The target is the delta subunit of ATP synthase from Pseudomonadota, which helps link the enzyme's catalytic head to its peripheral stalk. The site is a largely hydrophobic beta strand, flanked by helices and a glycine-rich loop.

Target sequence: MSNATSATSAVADRYASALFDLADNARALDQVAQDLATIRKLIAESKDLARLIASPIIGRAAQTKGLLAVLDAVGIQGLTRNFVGTVAANGRARDLPGMAKAFLAELARRRGETTATVTTAIPLTEAQLQQLTDTLRGVLGGAKVSVDAQVDPDILGGLVVKVGSRLFDSSIRSKLQRLQLAMKGVA

The starting design is a 64-residue minibinder with a short strand between two helices: MELTEKQIELMFEMSEEYAEEYGDDDNDIFIVMPFFEEYADLSIEEQAEKLYRNFIELLKAVAQ

Modelled complex:
Amino acid sequence: MSNATSATSAVADRYASALFDLADNARALDQVAQDLATIRKLIAESKDLARLIASPIIGRAAQTKGLLAVLDAVGIQGLTRNFVGTVAANGRARDLPGMAKAFLAELARRRGETTATVTTAIPLTEAQLQQLTDTLRGVLGGAKVSVDAQVDPDILGGLVVKVGSRLFDSSIRSKLQRLQLAMKGVA
Amino acid sequence: MELTEKQIELMFEMSEEYAEEYGDDDNDIFIVMPFFEEYADLSIEEQAEKLYRNFIELLKAVAQ
């Protein structure tokens, strides 16, 4: 009855680090990163998949079989598939989202990259995406920025940008606030 | 930059609301550029283009 531990983030870091080393040695870091991002998206979009990995009622063997079937259906093979199978067989399926997050965070850190998600009602052109990426790099002091563009015609806010980085949070917000105050204080 | 003080205030207000509702990590930053009422007579494509240009100009001003 002590299967759920408060050390799950430490376990996720250990598994992610092992996967990172294997993927690096196999020169497959980008493929594994793409696979893990796909897995995270599937978990976020599917209540059934989220239940499969988190439910205490579902047995380890069924979790493993179900996870591998999903990976086969979306074409995830090789190192990523073997990793997920091992994780599930070791009773760690519920930690898989944390492992994926830890891997992607480590890769971004090694490459000096920050990820931004841009959601717009009208698709951005490739030129606009390149310009936005370059401009964000200027704001963030030359850091590499990876932009993931999404289109949601139902968005009511027009343009939404999410920047997921602890290093850049207060800098951007502070700079925007200083600009706002400067505009108010011109008089 | 063509953003007014009221537009910037709305931008910050909506950005805070998005961060409260959709933030899943401790330091996610949301920047929301709403469809401003001042642009309501323009087509959606024209509004989107103006929002994009204003956002780029805002970021450039912040970078300096």

Each round compares a mutated binder with the incumbent, the best design so far. All structures and mutation effects are inferred from computer predictions, and none is measured.

## Round 1: Loop and strand

Q: Do Asp26Phe and Ile31Phe make this a better binder?

A: No, a far worse one is predicted. Binder Asp26 has no stable contact, but Ile31 pairs backbone to backbone with target Val161. The variant cannot be placed reliably, so disrupted strand pairing is only a guess.

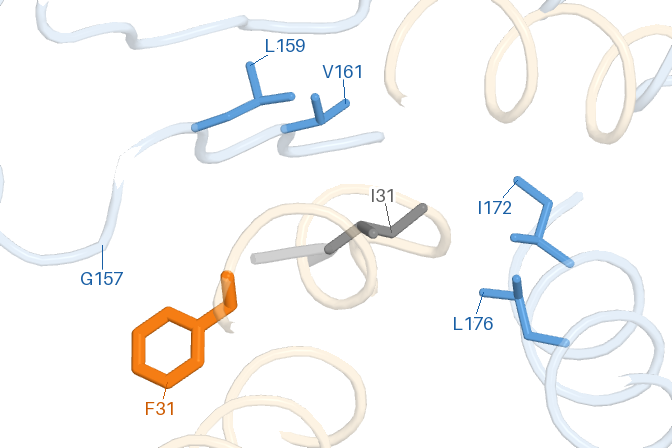
Ile31Phe overlaid on the incumbent's pose near target Val161 and Leu176, with the old side chain gray, the new orange and target residues blue. In every panel, a dashed line is a polar contact in that particular model; some don't hold up in repeat predictions, and the text doesn't count them.

## Round 2: Positions 26 and 63

Q: Are Asp26Ser and Ala63Val likely to hurt the interaction?

A: No, it is predicted to stay about the same. Binder Ser26 only grazes target Arg173, and Val63, ending the second helix, rests on target Val139 as alanine did. The starting design stays.

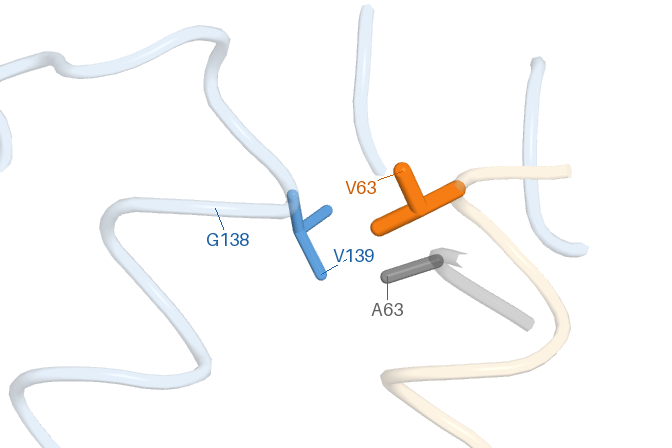
Ala63Val beside target Gly138 and Val139.

## Round 3: Strand, loops and second helix

Q: Do Asn27Asp, Met33Pro, Phe35Asn and Val62Leu leave binding intact?

A: No, they impair predicted binding. Binder Met33 hydrogen-bonds to the backbone of target Leu159, and proline, which lacks an amide hydrogen, loses that contact. Position 35 lets go of target Gly158 and position 27 loosens from target Arg166. These losses may outweigh Leu62's added reach to target Val139 and Leu179.

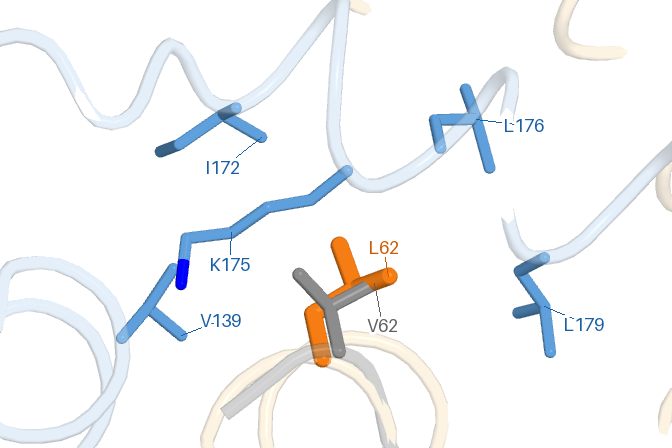
Val62Leu among target Val139, Lys175, Leu176 and Leu179.

## Round 4: Both helices and a loop

Q: Would Tyr18Thr, Pro34Lys, Phe35Met and Ile56Leu compromise the binder's hold?

A: Yes, severely, according to the prediction. In the incumbent, Tyr18 lies against target Val160, Phe35 against target Gly158, and Ile56 against target Gln131 and Leu132. Removing two rings and a rigid proline may unsettle the fold, but no dependable complex emerges to check.

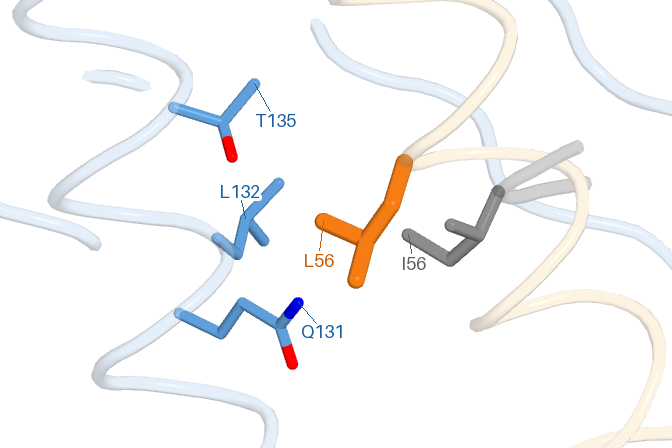
Ile56Leu near target Gln131, Leu132 and Thr135.

## Round 5: Along the second helix

Q: Do Ala48Gln and Phe55Leu make this a better binder?

A: Yes, they are predicted to. Binder Ala48 touches only target Ile122, while the longer, polar glutamine also reaches target Thr120 and hydrogen-bonds to the backbone of Ala121 and Ile122. Binder Leu55 keeps target Leu159 and Val161 but gives up Leu132. Either mutation could drive the gain, and both enter the new incumbent.

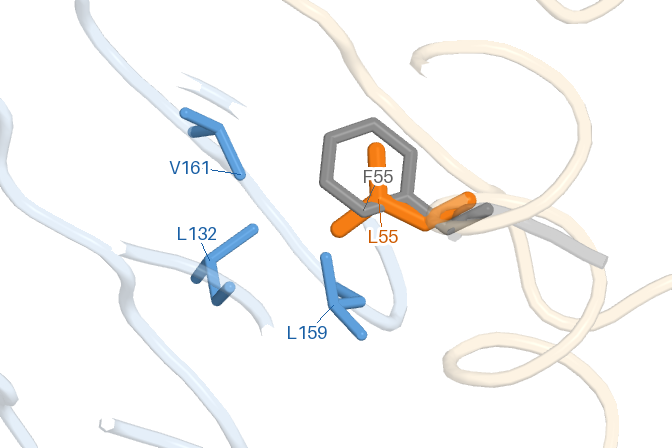
Phe55Leu with target Leu132, Leu159 and Val161.

## Round 6: Just before the strand

Q: Are Asn27Met and Asp28Ala likely to hurt the interaction?

A: No, the modelled interaction hardly changes. Binder position 27 trades target Arg166 and Asp169 for Phe168 and Arg173. Position 28 loses its salt bridge to target Lys162, which may be dispensable or offset by methionine's packing. Neither mutation is kept.

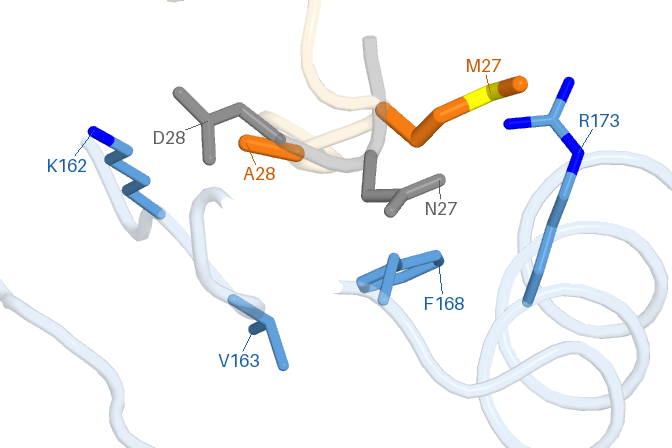
Asn27Met and Asp28Ala near target Lys162, Phe168 and Arg173, with the old binder overlaid on the new pose.

## Round 7: Two loop aspartates

Q: Do Asp24Met and Asp28Glu leave binding intact?

A: Yes, predicted binding is essentially untouched. Binder Asp24 has little contact to lose, and Glu28 preserves the negative charge and the salt bridge to target Lys162. The incumbent stays.

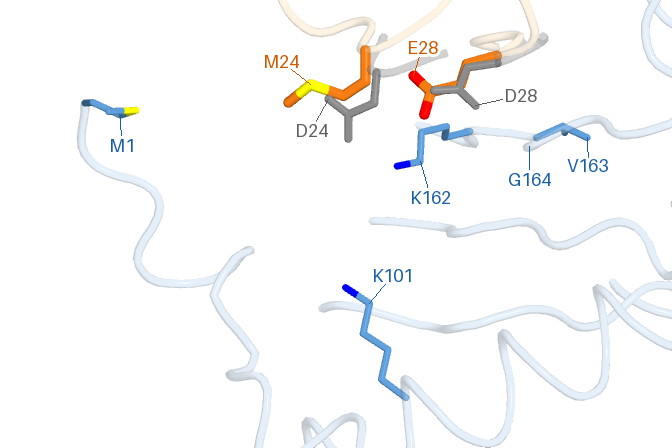
Asp28Glu and Asp24Met with target Lys101 and Lys162.

## Round 8: First helix and strand region

Q: Would Glu5Trp, Asp26Asn, Met33Arg and Phe35Ile compromise the hold?

A: Yes, the expected hold is far weaker. The incumbent's Glu5, Asp26, Met33 and Phe35 meet target Lys184, Arg173, Leu159 and Gly158, respectively. Charged arginine seems a poor partner for that leucine, although the variant's placement is too uncertain to assign blame.

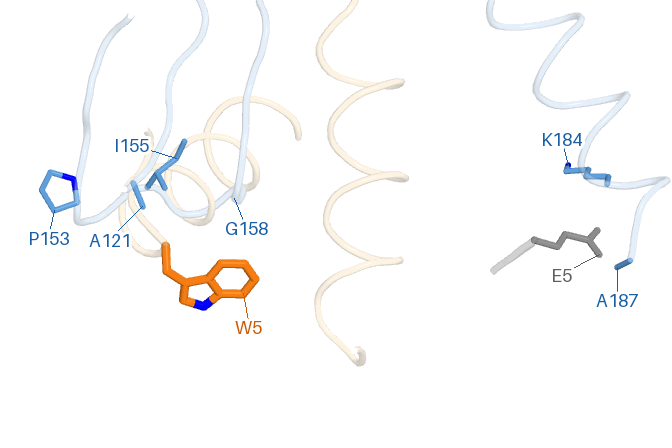
Glu5Trp overlaid on the incumbent's pose, with target Lys184 and Ala187 among the residues drawn.

## Round 9: The strand and its flanks

Q: Do Asp25Ala, Phe30Glu, Ile31Leu and Phe35Tyr make this a better binder?

A: No, a much worse one is predicted, with no convincing docking. The binder gives up the aspartate that pairs with target Arg166 and the ring lying on target Lys162. Glutamate and leucine also favor strands less than the residues they replace, which may undermine pairing with target Val161.

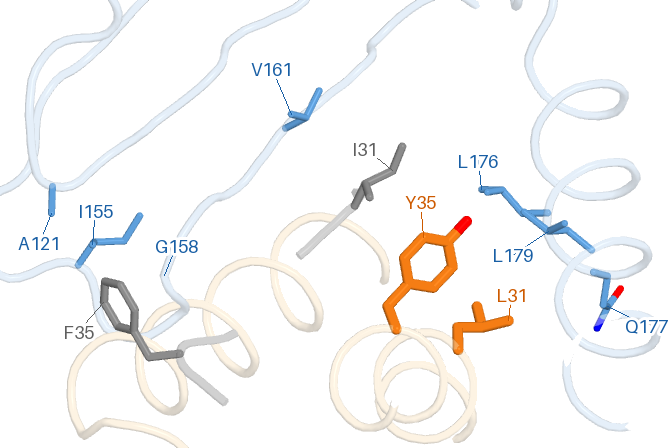
Phe35Tyr and Ile31Leu overlaid on the incumbent's pose, with target Gly158, Val161 and Leu176.

## Round 10: Positions 12 and 34

Q: Are Phe12Val and Pro34Gln likely to hurt the interaction?

A: Yes, the computed damage is large. Phe12, on the binder's first helix, covers target Leu176 and Gln180, which valine may be too short to do. Binder Pro34 hardly meets the target but may shape its own loop. Without a trustworthy pose, both explanations stay open.

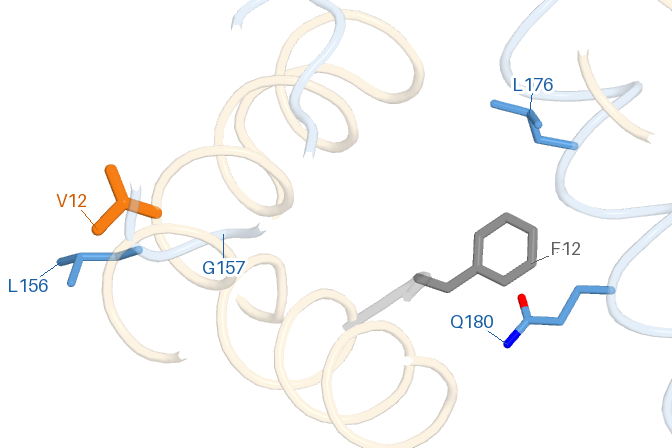
Phe12Val overlaid on the incumbent's pose, with target Leu176 and Gln180.

## Round 11: Positions 12 and 29

Q: Do Phe12Ile and Ile29Glu leave binding intact?

A: Yes, modelled binding is much the same. Binder Ile12 still reaches target Leu176 and Gln180, so a ring appears unnecessary. In the strand, Glu29 keeps the backbone bond to target Val163 and adds hydrogen bonds to target Ser171 and Ile172. Neither mutation carries forward.

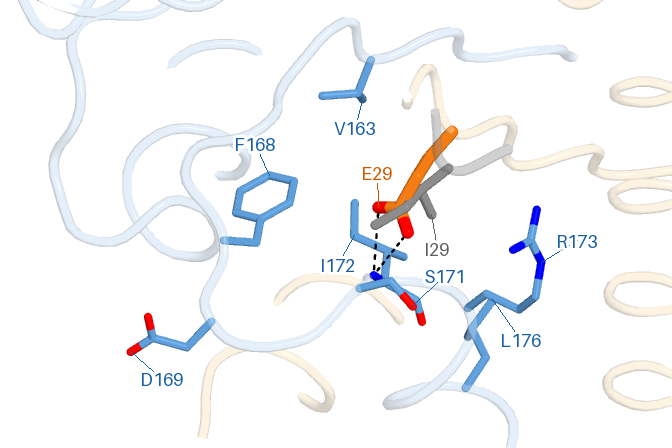
Ile29Glu beside target Val163, Ser171 and Ile172.

## Round 12: One mutation per helix

Q: Would Tyr18Trp and Leu51Gly compromise the hold?

A: Unlikely, as the predicted hold stays about level. Binder Trp18 sits on target Val160 as tyrosine did. Gly51 surrenders most of leucine's contact with target Gly158 and Leu159, suggesting that bulk there is optional or compensated. The incumbent remains.

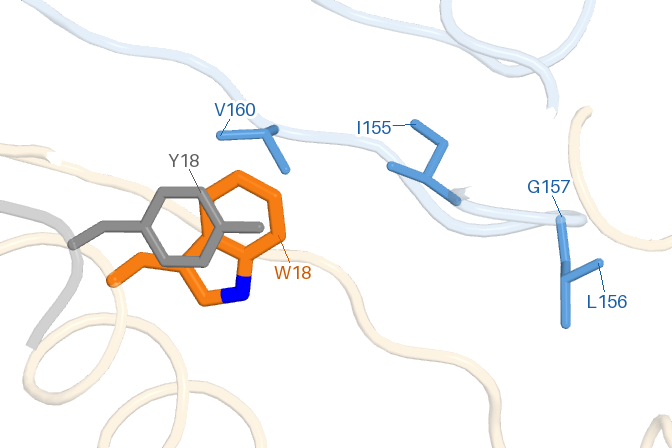
Tyr18Trp with target Gly157 and Val160.

## Round 13: Two asparagines

Q: Do Phe35Asn and Leu51Asn make this a better binder?

A: Yes, in the prediction they do. Both old side chains lean on the target's glycine-rich loop, where backbone groups are accessible to polar partners. Binder Asn35 now hydrogen-bonds to the backbone of target Ile155, Gly157 and Gly158, and binder Asn51 to that of Gly157. Both join the incumbent.

Asn35 makes no lasting contact alongside Pro33 in round 3, so its role probably depends on an intact strand or on Asn51.

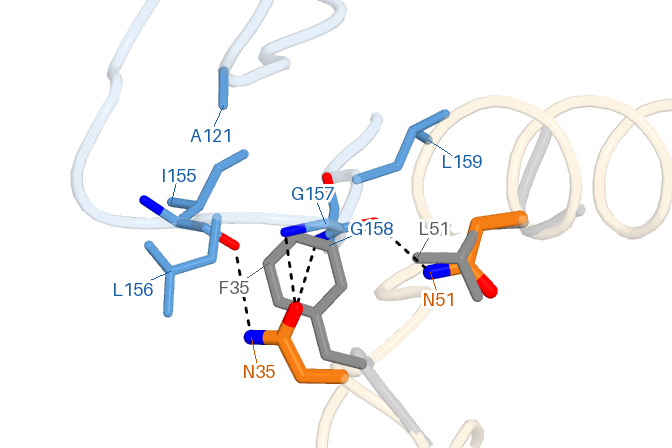
Phe35Asn and Leu51Asn around target Ile155, Gly157 and Gly158.

## Round 14: Across the binder

Q: Are Met14Lys, Asp26Pro, Gln48Val and Val62Leu likely to hurt the interaction?

A: No, they are actually expected to help. Binder Val48 drops glutamine's hydrogen bonds but keeps target Thr120 and Ile122 and adds Gly157. The backbones of binder Pro26 and Leu62 bond to target Arg173 and Lys175, respectively, and proline may also stiffen its loop. Binder Lys14 stays off the interface. All four carry forward, with their individual effects unresolved.

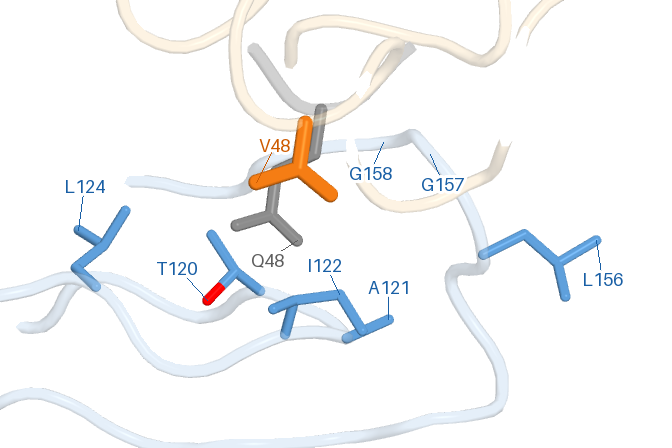
Gln48Val between target Thr120, Ile122 and Gly157.

## Round 15: Loop and second helix

Q: Do Asn35Ala, Glu49Thr, Leu59Tyr and Leu62Tyr leave binding intact?

A: No, computed binding suffers. Binder Ala35 cannot replace asparagine's hydrogen bonds to the target loop, and Thr49 loses the bond to target Gln128. Tyr59 keeps leucine's partners, but bulky Tyr62 leaves target Val139, Lys175 and Leu176 for Leu179. Any of these losses could contribute.

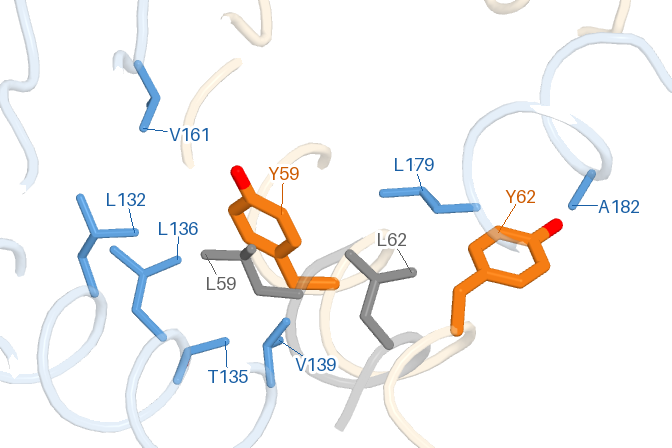
Leu62Tyr and Leu59Tyr with target Thr135, Leu136, Val139 and Leu179.

## Round 16: Two helix glutamates

Q: Would Glu45Trp and Glu49Asn compromise the hold?

A: Yes, a steep loss is predicted, with no reliable bound arrangement. Binder Glu45 only brushes target Ile122, while Glu49 hydrogen-bonds to target Gln128. Asparagine may be too short for that bond, but such modest contacts do not explain so large a drop.

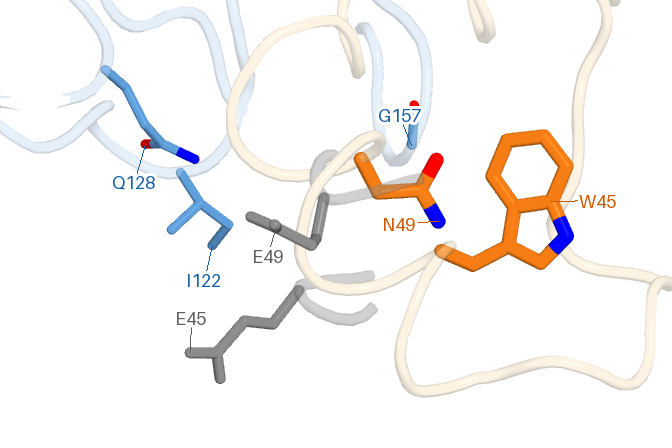
Glu45Trp and Glu49Asn overlaid on the incumbent's pose near target Ile122 and Gln128.

## Round 17: Positions 33, 35, 48 and 62

Q: Do Met33Leu, Asn35Tyr, Val48Gln and Leu62Val make this a better binder?

A: No, a worse one is predicted. Binder Leu33 preserves the pairing with target Leu159, and Gln48 regains its hydrogen bonds. However, Tyr35 loses the target's glycine-rich loop, and the shorter Val62 loses target Val139 and the bond to Lys175. Both are plausible causes.

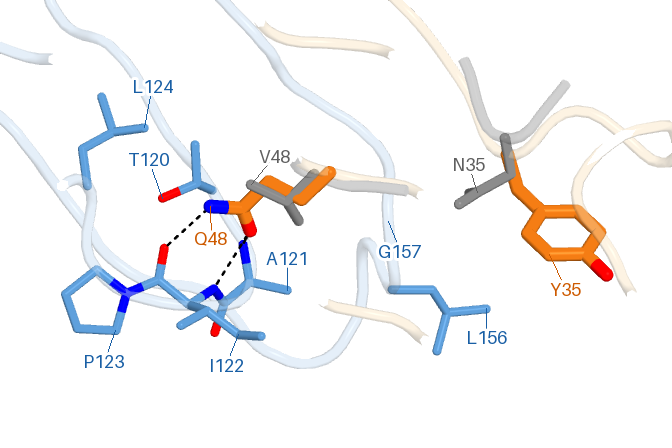
Val48Gln and Asn35Tyr with target Thr120, Ala121, Ile122 and Gly157.

## What this target wants

The best design is the round 14 incumbent, predicted to bind far better than the start. It carries Met14Lys, Asp26Pro, Phe35Asn, Ala48Val, Leu51Asn, Phe55Leu and Val62Leu.

Final sequence: MELTEKQIELMFEKSEEYAEEYGDDPNDIFIVMPNFEEYADLSIEEQVEKNYRNLIELLKALAQ

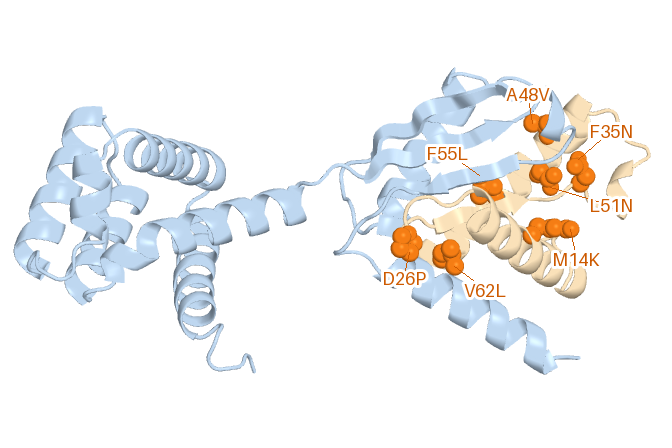
The final complex, with the target pale blue, the binder pale orange and side chains that differ from the start as orange spheres.

The predictions favor a binder strand whose positions 29, 31 and 33 pair with the backbone of target Val163, Val161 and Leu159. Position 29 accepts isoleucine or glutamate, while Ile31 and Met33 are the safest choices for the others. At the target's glycine-rich loop, they favor small hydrogen-bonding side chains, with asparagines at binder positions 35 and 51 together.

Elsewhere, the favored surface is mostly hydrophobic. Binder Val48 meets target Ile122, and binder leucines 55, 59 and 62 cover target Leu132, Leu136, Val139 and Leu176. The first helix supplies a sizeable nonpolar residue at 12 and an aromatic one at 18. Binder Glu49 and the untested Tyr52 add hydrogen bonds to target Gln128.

The predictions argue against proline or arginine at binder position 33, replacing Ile31, Pro34 or Glu49, removing Asn35's hydrogen bonds, and tyrosine at 62. Each is tested only alongside other mutations, so treat them as warnings rather than established causes.